Q: The target is a bacterial adenylate/guanylate cyclase domain-containing protein: MRRLLSRIASSPRSSSRTSSDRRREPLSSWRDLLSRHNALIRGILARHRGEELDTAGDGFFASFDGPGRAIACAAAIREEMRALGLEIRAGLHTGECERVDGKLGGIAVSIGARVAAGAGLGEILVTGTVKDLVVGGDVEFADRGEHELRGVPGTWRLYAVVDA

The starting binder is a nanobody, numbered sequentially rather than by an antibody scheme: QLQLVESGGGLVQAGGSMRLSCAASGTIYNYDMGWHRQAPGKQRELVARIDVLGTKYDDSVKGRFTISRDNTKNTVYLQMNSLKVEDTAVYYCAAVPSISGGGSDDDYPYWGQGTQVTVSS

This is the structural model for those sequences.
Amino acid sequence: MRRLLSRIASSPRSSSRTSSDRRREPLSSWRDLLSRHNALIRGILARHRGEELDTAGDGFFASFDGPGRAIACAAAIREEMRALGLEIRAGLHTGECERVDGKLGGIAVSIGARVAAGAGLGEILVTGTVKDLVVGGDVEFADRGEHELRGVPGTWRLYAVVDA
Amino acid sequence: QLQLVESGGGLVQAGGSMRLSCAASGTIYNYDMGWHRQAPGKQRELVARIDVLGTKYDDSVKGRFTISRDNTKNTVYLQMNSLKVEDTAVYYCAAVPSISGGGSDDDYPYWGQGTQVTVSS
């Protein structure tokens, strides 16, 4: 089964919060933000028909039935998280997957995970495979060059989704 | 330049437990992280590694050691249970970018200074 795979992680917007020293915010305020974060992401995934996959818990891993839907979902998450003062890092790949014991596996999953791990702050990276599937759309891409992905054969040209 | 600082080592009796921490100077989300150890007179060996795909352990520590990471704190942990005298070593935290232009799977460009773990009988 061919699936579009997305892994998304969030962190505070930029390493530099404004230098104006906000006196210590309570830890409960930070935890409330994280709770809203997860609820919002799950709502956006559902709206774009993303299937949340079981992961070791430091981000969201989802599959989609199409690349346009997956890119739109990642972009919507980026916008919503910025409103909360957060930036995302996301990686997208499409390829054949296998389902074993209810979990998706195979090299396409590994490629998607590695692409996401290479994303910068606020960046949505896609493989050339994903870019080619949305040719003729209104999505713009910036070429990020060729990379070797650890544990994956060959070189992979990556592209960042650009806000036009 | 990512910098790594280990802590949590010390003296422990055989059968005991210890938790090591590795604090990074920046985000570790984009890195594969690992723990290595070097006993006196021996070569450094991989103990455990963690990346976006999961964990891997040396056979000598499977079932006893657990690697984990907290990307919000930029910290990697090694929980060591049922410690044995042969676990005595300097333990090093290491990192490699998840996307690299080359190099072997076990080549780590970033290392901490190490923390001593001594297991007494």
């Amino acid at each position: 089964m061919r699936r579009l795979l997305s892994r998304i992680a969030s962190s505070p917007r930029s390493s530099s919060r404004t230098s104006s020293d906000r006196r210590r915010e309570p830890l409960s305020s930070w935890r409330d933000l994280l709770s809203r974060h997860n609820a919002l992401i799950r709502g956006i995934l559902a709206r774009h028909r993303g299937e949340e996959l079981d992961t070791a818990g430091d981000g969201f891993f989802a599959s989609f039935d199409g690349p346009g839907r997956a890119i739109a979902c990642a972009a919507a998450i980026r916008e919503e998280m910025r409103a909360l003062g957060l930036e995302i890092r996301a990686g997208l790949h499409t390829g054949e997957c296998e389902r074993v014991d209810g979990k998706l596996g195979g090299i396409a999953v590994s490629i998607g995970a590695r692409v996401a791990a290479g994303a910068g702050l606020g960046e949505i990276l896609v493989t050339g495979t994903v870019k080619d599937l949305v040719v003729g759309g209104d999505v713009e891409f910036a070429d990020r060059g060729e990379h070797e992905l650890r544990g994956v054969p060959g070189t992979w040209r990556l592209y960042a989704v650009v806000d036009a | 330049q990512l910098q790594l600082v280990e802590s949590g080592g010390g003296l422990v009796q055989a059968g005991g437990s210890m938790r090591l921490s590795c604090a990074a100077s920046g985000t570790i989300y984009n890195y594969d992280m690992g723990w290595h150890r070097q006993a006196p007179g021996k070569q450094r060996e991989l103990v455990a590694r963690i990346d976006v795909l999961g964990t891997k352990y040396d056979d000598s520590v499977k079932g006893r050691f657990t690697i984990s990471r907290d990307n919000t704190k930029n910290t990697v942990y090694l929980q060591m249970n049922s410690l044995k005298v042969e676990d005595t070593a300097v333990y090093y935290c290491a990192a490699v970018p998840s996307i690299s232009g080359g190099g072997s799977d076990d080549d780590y460009p970033y290392w901490g200074q190490g923390t001593q773990v001594t297991v007494s009988s």

How does it sit?

A: The binder's D32 forms salt bridges with target R114 and R150, and its D51 also pairs with R114. In CDR2, V52 and L53 rest against the target helix around A113. In CDR3, I99 lies against target G118, H147 and L149, while S100 makes a backbone hydrogen bond with target E148. These structures and every change in binding are computed, not measured.

Q: What does the first trial, V52->Y with D105->N, do?

A: It is predicted to impair binding, so the starting design remains the current lead. V52 contacts target A113 and A117, while D105 only grazes target R150. The variant has no reliable placement, and neither mutation can be blamed alone.

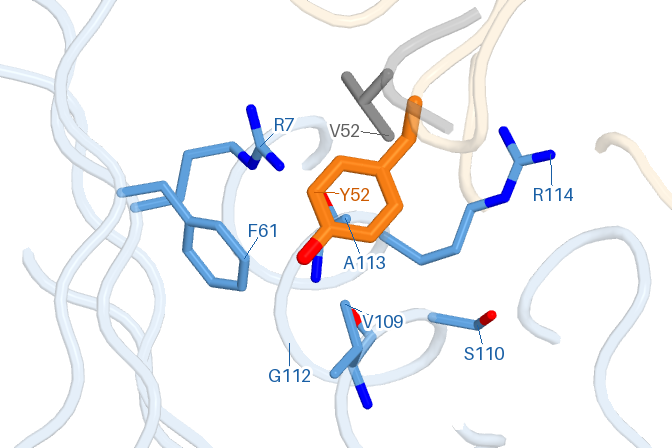
V52->Y is overlaid on the earlier pose near target S110, A113 and R114, with the old side chain gray, the new orange and target residues blue. Only one of the repeated predictions is pictured each time, with dashes for its possible hydrogen bonds; a bond that most other predictions lack is treated as absent in the text.

Q: And S100->R?

A: That is inferior by the score. Serine bonds to target E148 through its backbone, and the arginine variant's position is uncertain. A long, positive side chain may sit poorly near target R150.

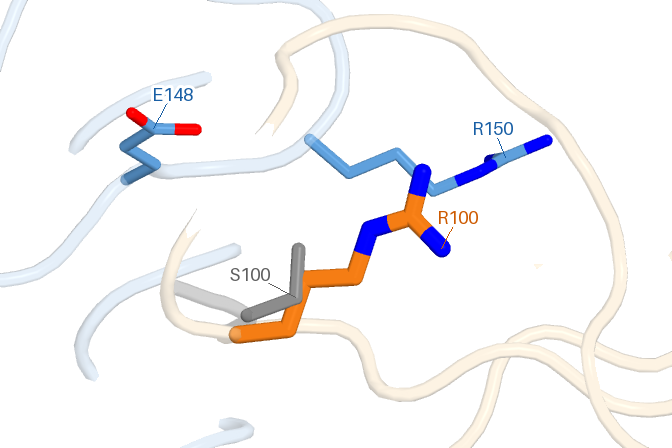
S100->R is shown with target E148 and R150.

Q: What about D51->G with D105->N?

A: The pair is predicted to be damaging. Glycine cannot keep D51's salt bridge to target R114, a plausible cost, though the mutations come together and no dependable complex emerges.

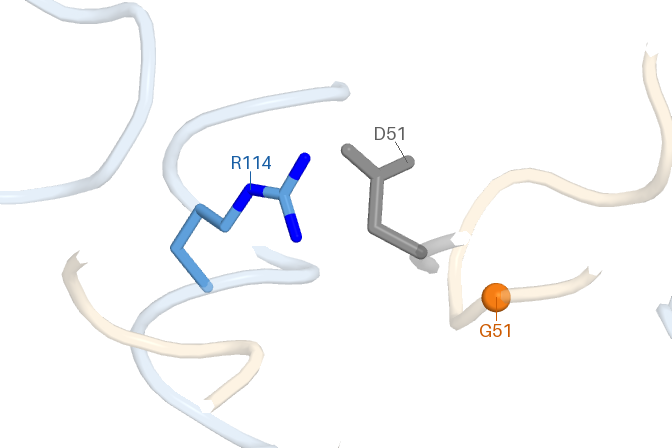
D51->G is shown with target R114.

Q: How does V96->W fare?

A: It is predicted to improve binding greatly and becomes the current lead. Both side chains lie against target R150, but tryptophan's broad aromatic ring probably suits arginine's flat, charged end better. Binder I99 also gains contact with target A117.

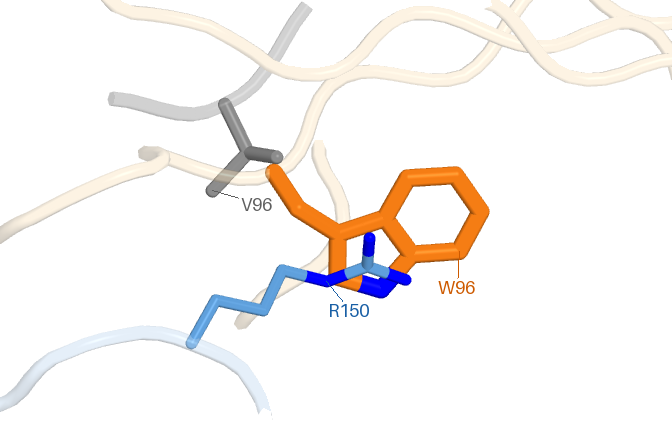
V96->W appears beside target R150.

Q: And N30->T with S100->M?

A: By the score, this is far inferior. In the current lead, N30 touches target A117 and S100 bonds to target E148. The variant cannot be placed with confidence, and each mutation's share is unknown.

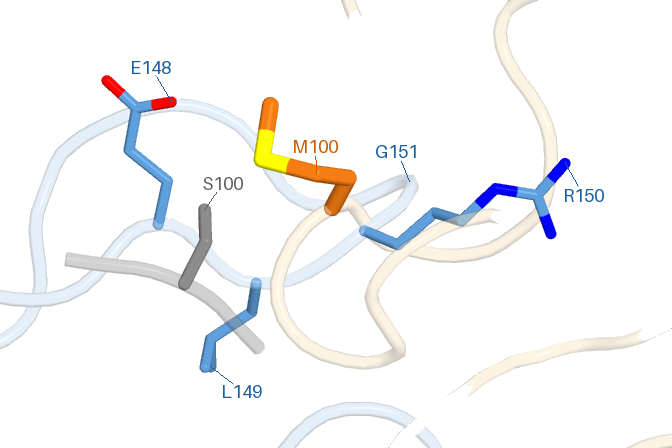
S100->M is overlaid on the earlier pose near target E148, L149 and R150.

Q: What does G102->E do?

A: It is predicted to be tolerated, with essentially no change, and is not carried forward. Glycine skims target E146, H147 and E148. Glutamate leans on E146 and bonds to its backbone, but also brings two negative charges together, which may cancel the gain.

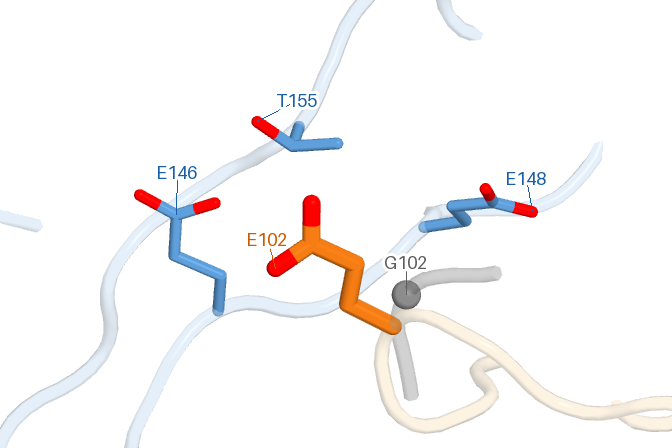
G102->E is shown with target E146, E148 and T155.

Q: What about V52->F?

A: Binding is predicted to be impaired. Valine touches target A113, and phenylalanine reaches target R7 and A117 as well. The added contacts do not explain the loss, though the ring may be too bulky against this helix.

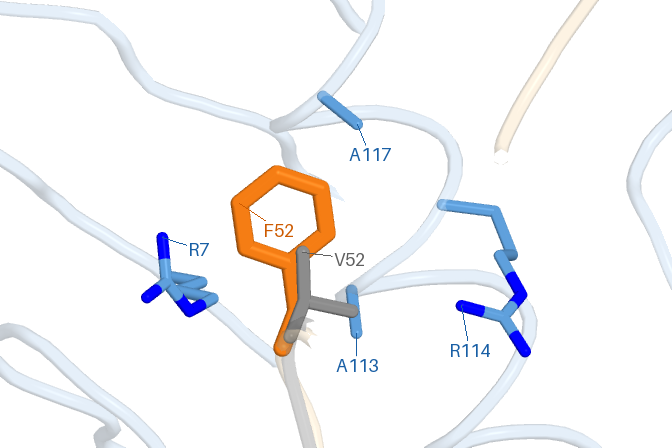
V52->F appears among target R7, A113, R114 and A117.

Q: And Y29->V?

A: The score rates it inferior. Either residue contacts target R89, but binder I99 loses target A117. Tyrosine's ring may cover the arginine better than short valine can.

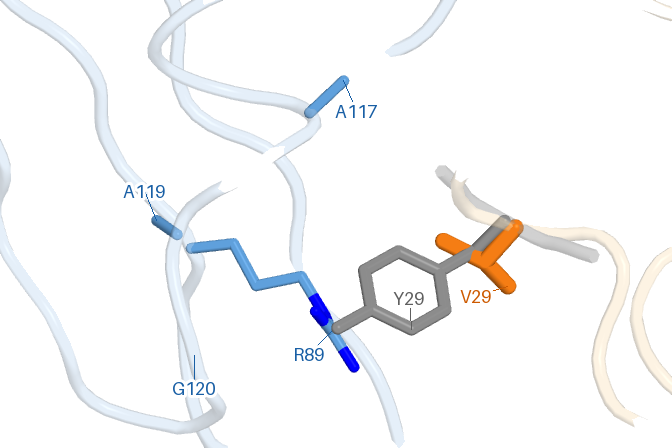
Y29->V is shown with target R89, A117 and A119.

Q: How does D32->I fare?

A: It is predicted to be severely damaging. Aspartate pairs with both target R114 and R150, whereas the isoleucine variant finds no convincing position. Those arginines probably need a negative partner, which a hydrocarbon side chain cannot supply.

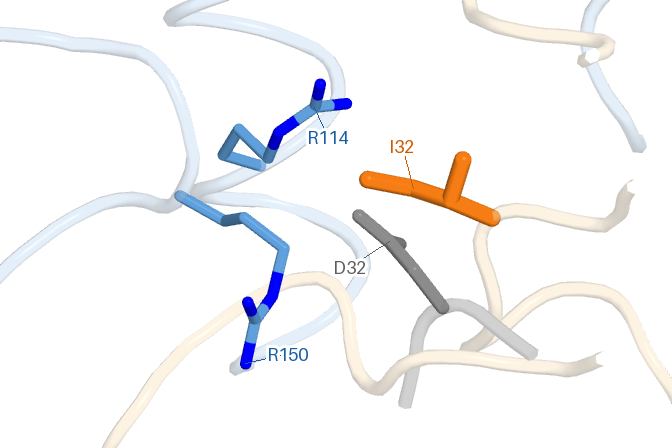
D32->I appears with target R114 and R150.

Q: What happens with S100->Y?

A: This is predicted to impair binding sharply. The modelled complex is too uncertain to show whether serine's backbone bond to target E148 survives. The ring may simply need too much room.

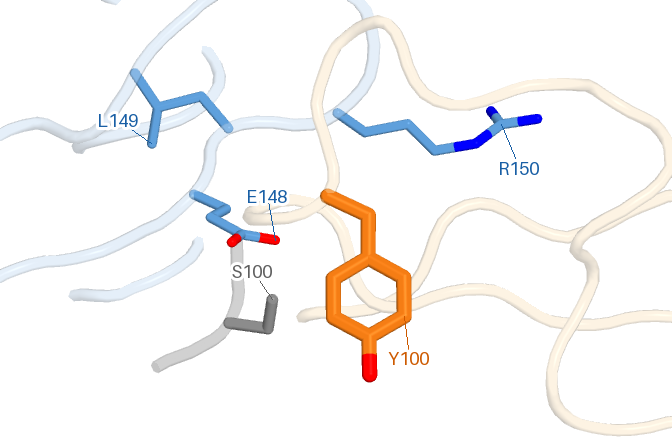
S100->Y is overlaid on the earlier pose near target E148, L149 and R150.

Q: And S100->H?

A: It is far inferior by the score. Histidine keeps the backbone bond to target E148 and adds packing and another hydrogen bond there, while binder I99 loses target A117. These contacts hardly explain so large a drop, but the replacements so far all fit a preference for a small residue.

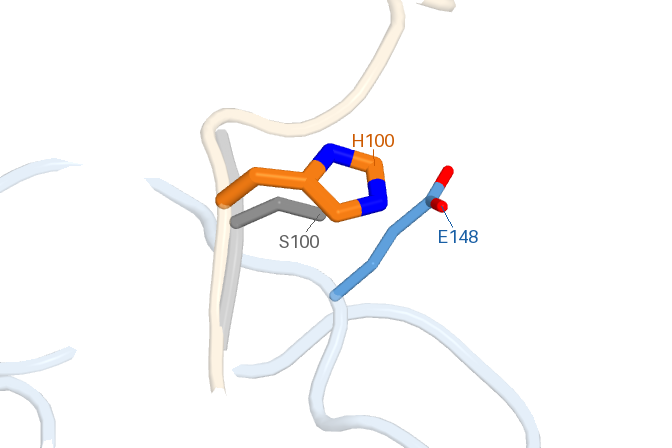
S100->H is shown beside target E148.

Q: What about L53->E with S98->Y?

A: Together they are predicted to be highly advantageous, and both join W96 in the current lead. Leucine touches target V109, S110 and A113. Glutamate keeps the latter two, hydrogen-bonds to S110 and forms a salt bridge with target R114. Tyrosine retains serine's backbone bond to target R150 and adds contact with target R114 and A117.

Elsewhere, binder V52 gains target A117, binder I99 trades A117 for target V115 and L158, and binder D32 gives up its bridge to R114. New charge pairing and hydrophobic packing may both help, but neither mutation is tested alone.

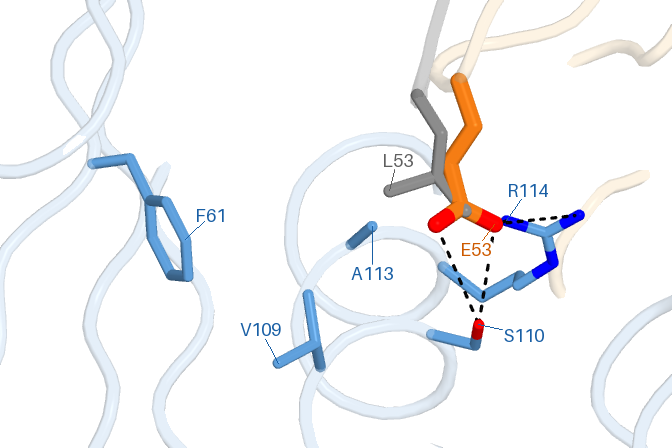
L53->E appears among target V109, S110, A113 and R114.

Q: How about D32->K with Y98->T?

A: A large impairment of binding is predicted, with no trustworthy placement. Lysine reverses the charge that pairs with target R150, and threonine lacks the ring lying on target R114 and A117. Either could be responsible.

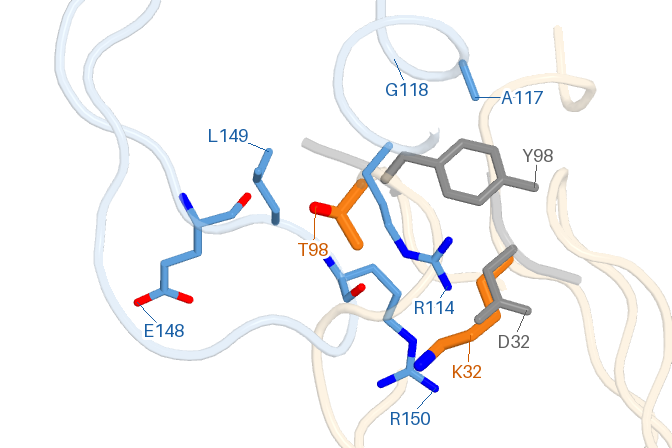
Y98->T and D32->K are overlaid on the earlier pose near target R114, A117 and R150.

Q: And P97->T with Y98->K?

A: The pair is predicted to be very damaging, and its contacts are uncertain. P97 only brushes target R150 but may shape the loop, while lysine replaces Y98's ring with a positive charge near target R114. Their effects cannot be separated.

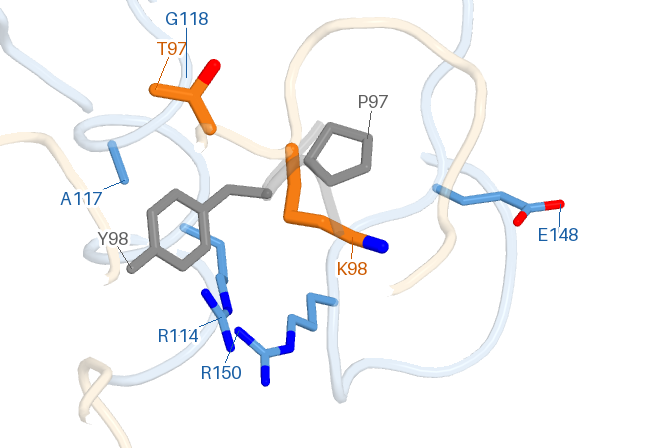
Y98->K and P97->T are shown with target R114, A117 and R150.

Q: What does W96->V do?

A: The reversion is inferior by the score, so tryptophan stays. Valine still touches target R150, but binder G102 loses the backbone bond to target E146 that it has in the current lead. Tryptophan may therefore also help position CDR3.

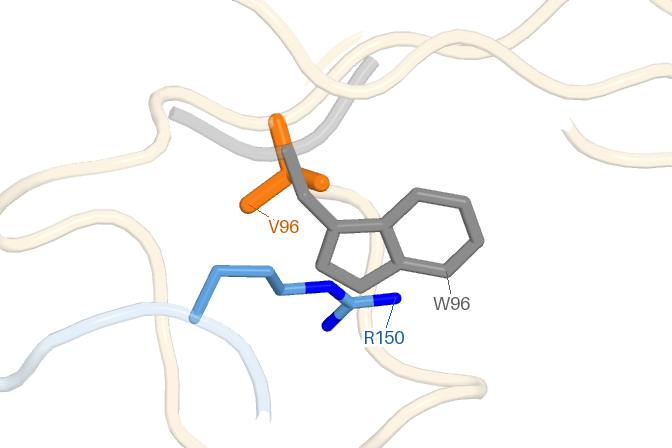
W96->V appears beside target R150.

Q: And I99->W?

A: It is predicted to impair binding heavily. Isoleucine nestles among target V115, G118, H147, L149 and L158. The variant has no reliable fit, perhaps because tryptophan is too large for that pocket.

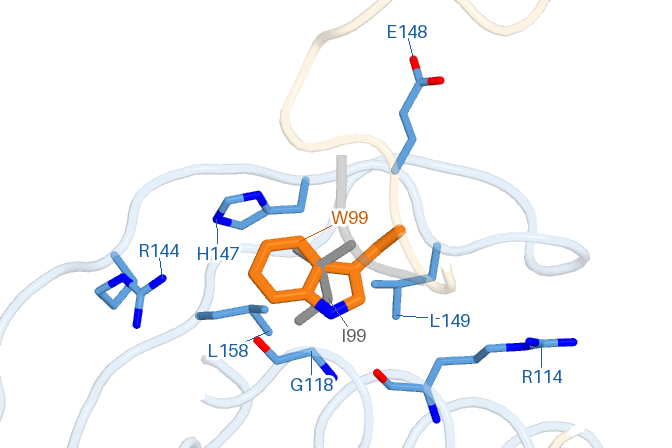
I99->W is shown with target G118, H147, L149 and L158.

Q: What about I99->Q?

A: That is far inferior by the score, with no clear placement. Glutamine is nearer isoleucine's size, but its polar amide probably suits the largely hydrophobic pocket poorly. Both shape and polarity seem to matter here.

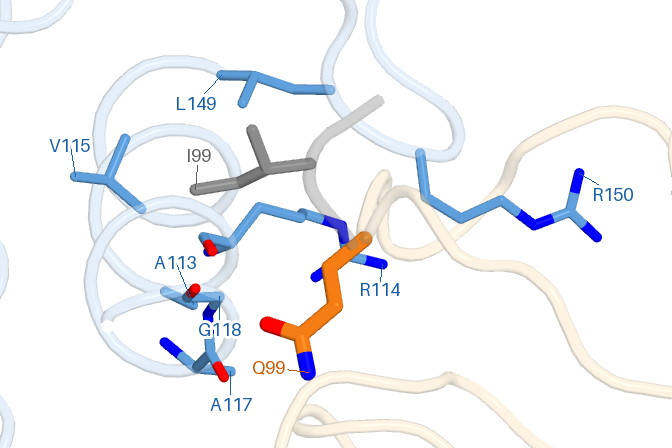
I99->Q is overlaid on the earlier pose near target V115, G118 and L149.

Q: Which design is best overall?

A: The one carrying L53->E, V96->W and S98->Y, which is far superior to the start by the score and has a confidently predicted interface: QLQLVESGGGLVQAGGSMRLSCAASGTIYNYDMGWHRQAPGKQRELVARIDVEGTKYDDSVKGRFTISRDNTKNTVYLQMNSLKVEDTAVYYCAAWPYISGGGSDDDYPYWGQGTQVTVSS

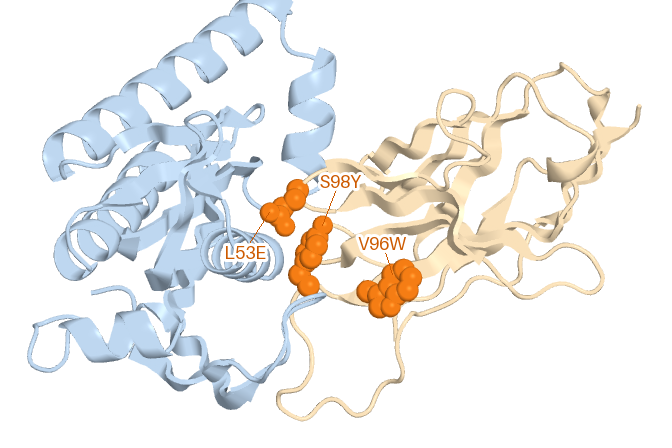
The final complex shows the target in pale blue and the binder in pale orange, with side chains that differ from the start as orange spheres.

Q: What does this target want from a binder?

A: The predictions favor acidic and aromatic side chains around two target arginines. Binder D51, E53 and Y98 meet R114, while binder D32 and W96 meet R150. They also favor a branched hydrophobic residue, binder I99, in the pocket by target V115, L149 and L158, with binder Y98, S100 and G102 bonding to the backbone of target R150, E148 and E146, respectively. On the binder, small serine is preferred at 100, compact valine at 52 and tyrosine at 29.

They disfavor removing the binder's acids, placing positive charges near the target arginines, enlarging binder positions 52 or 100, and making 99 bulky or polar. Extra contacts alone do not ensure better predicted binding.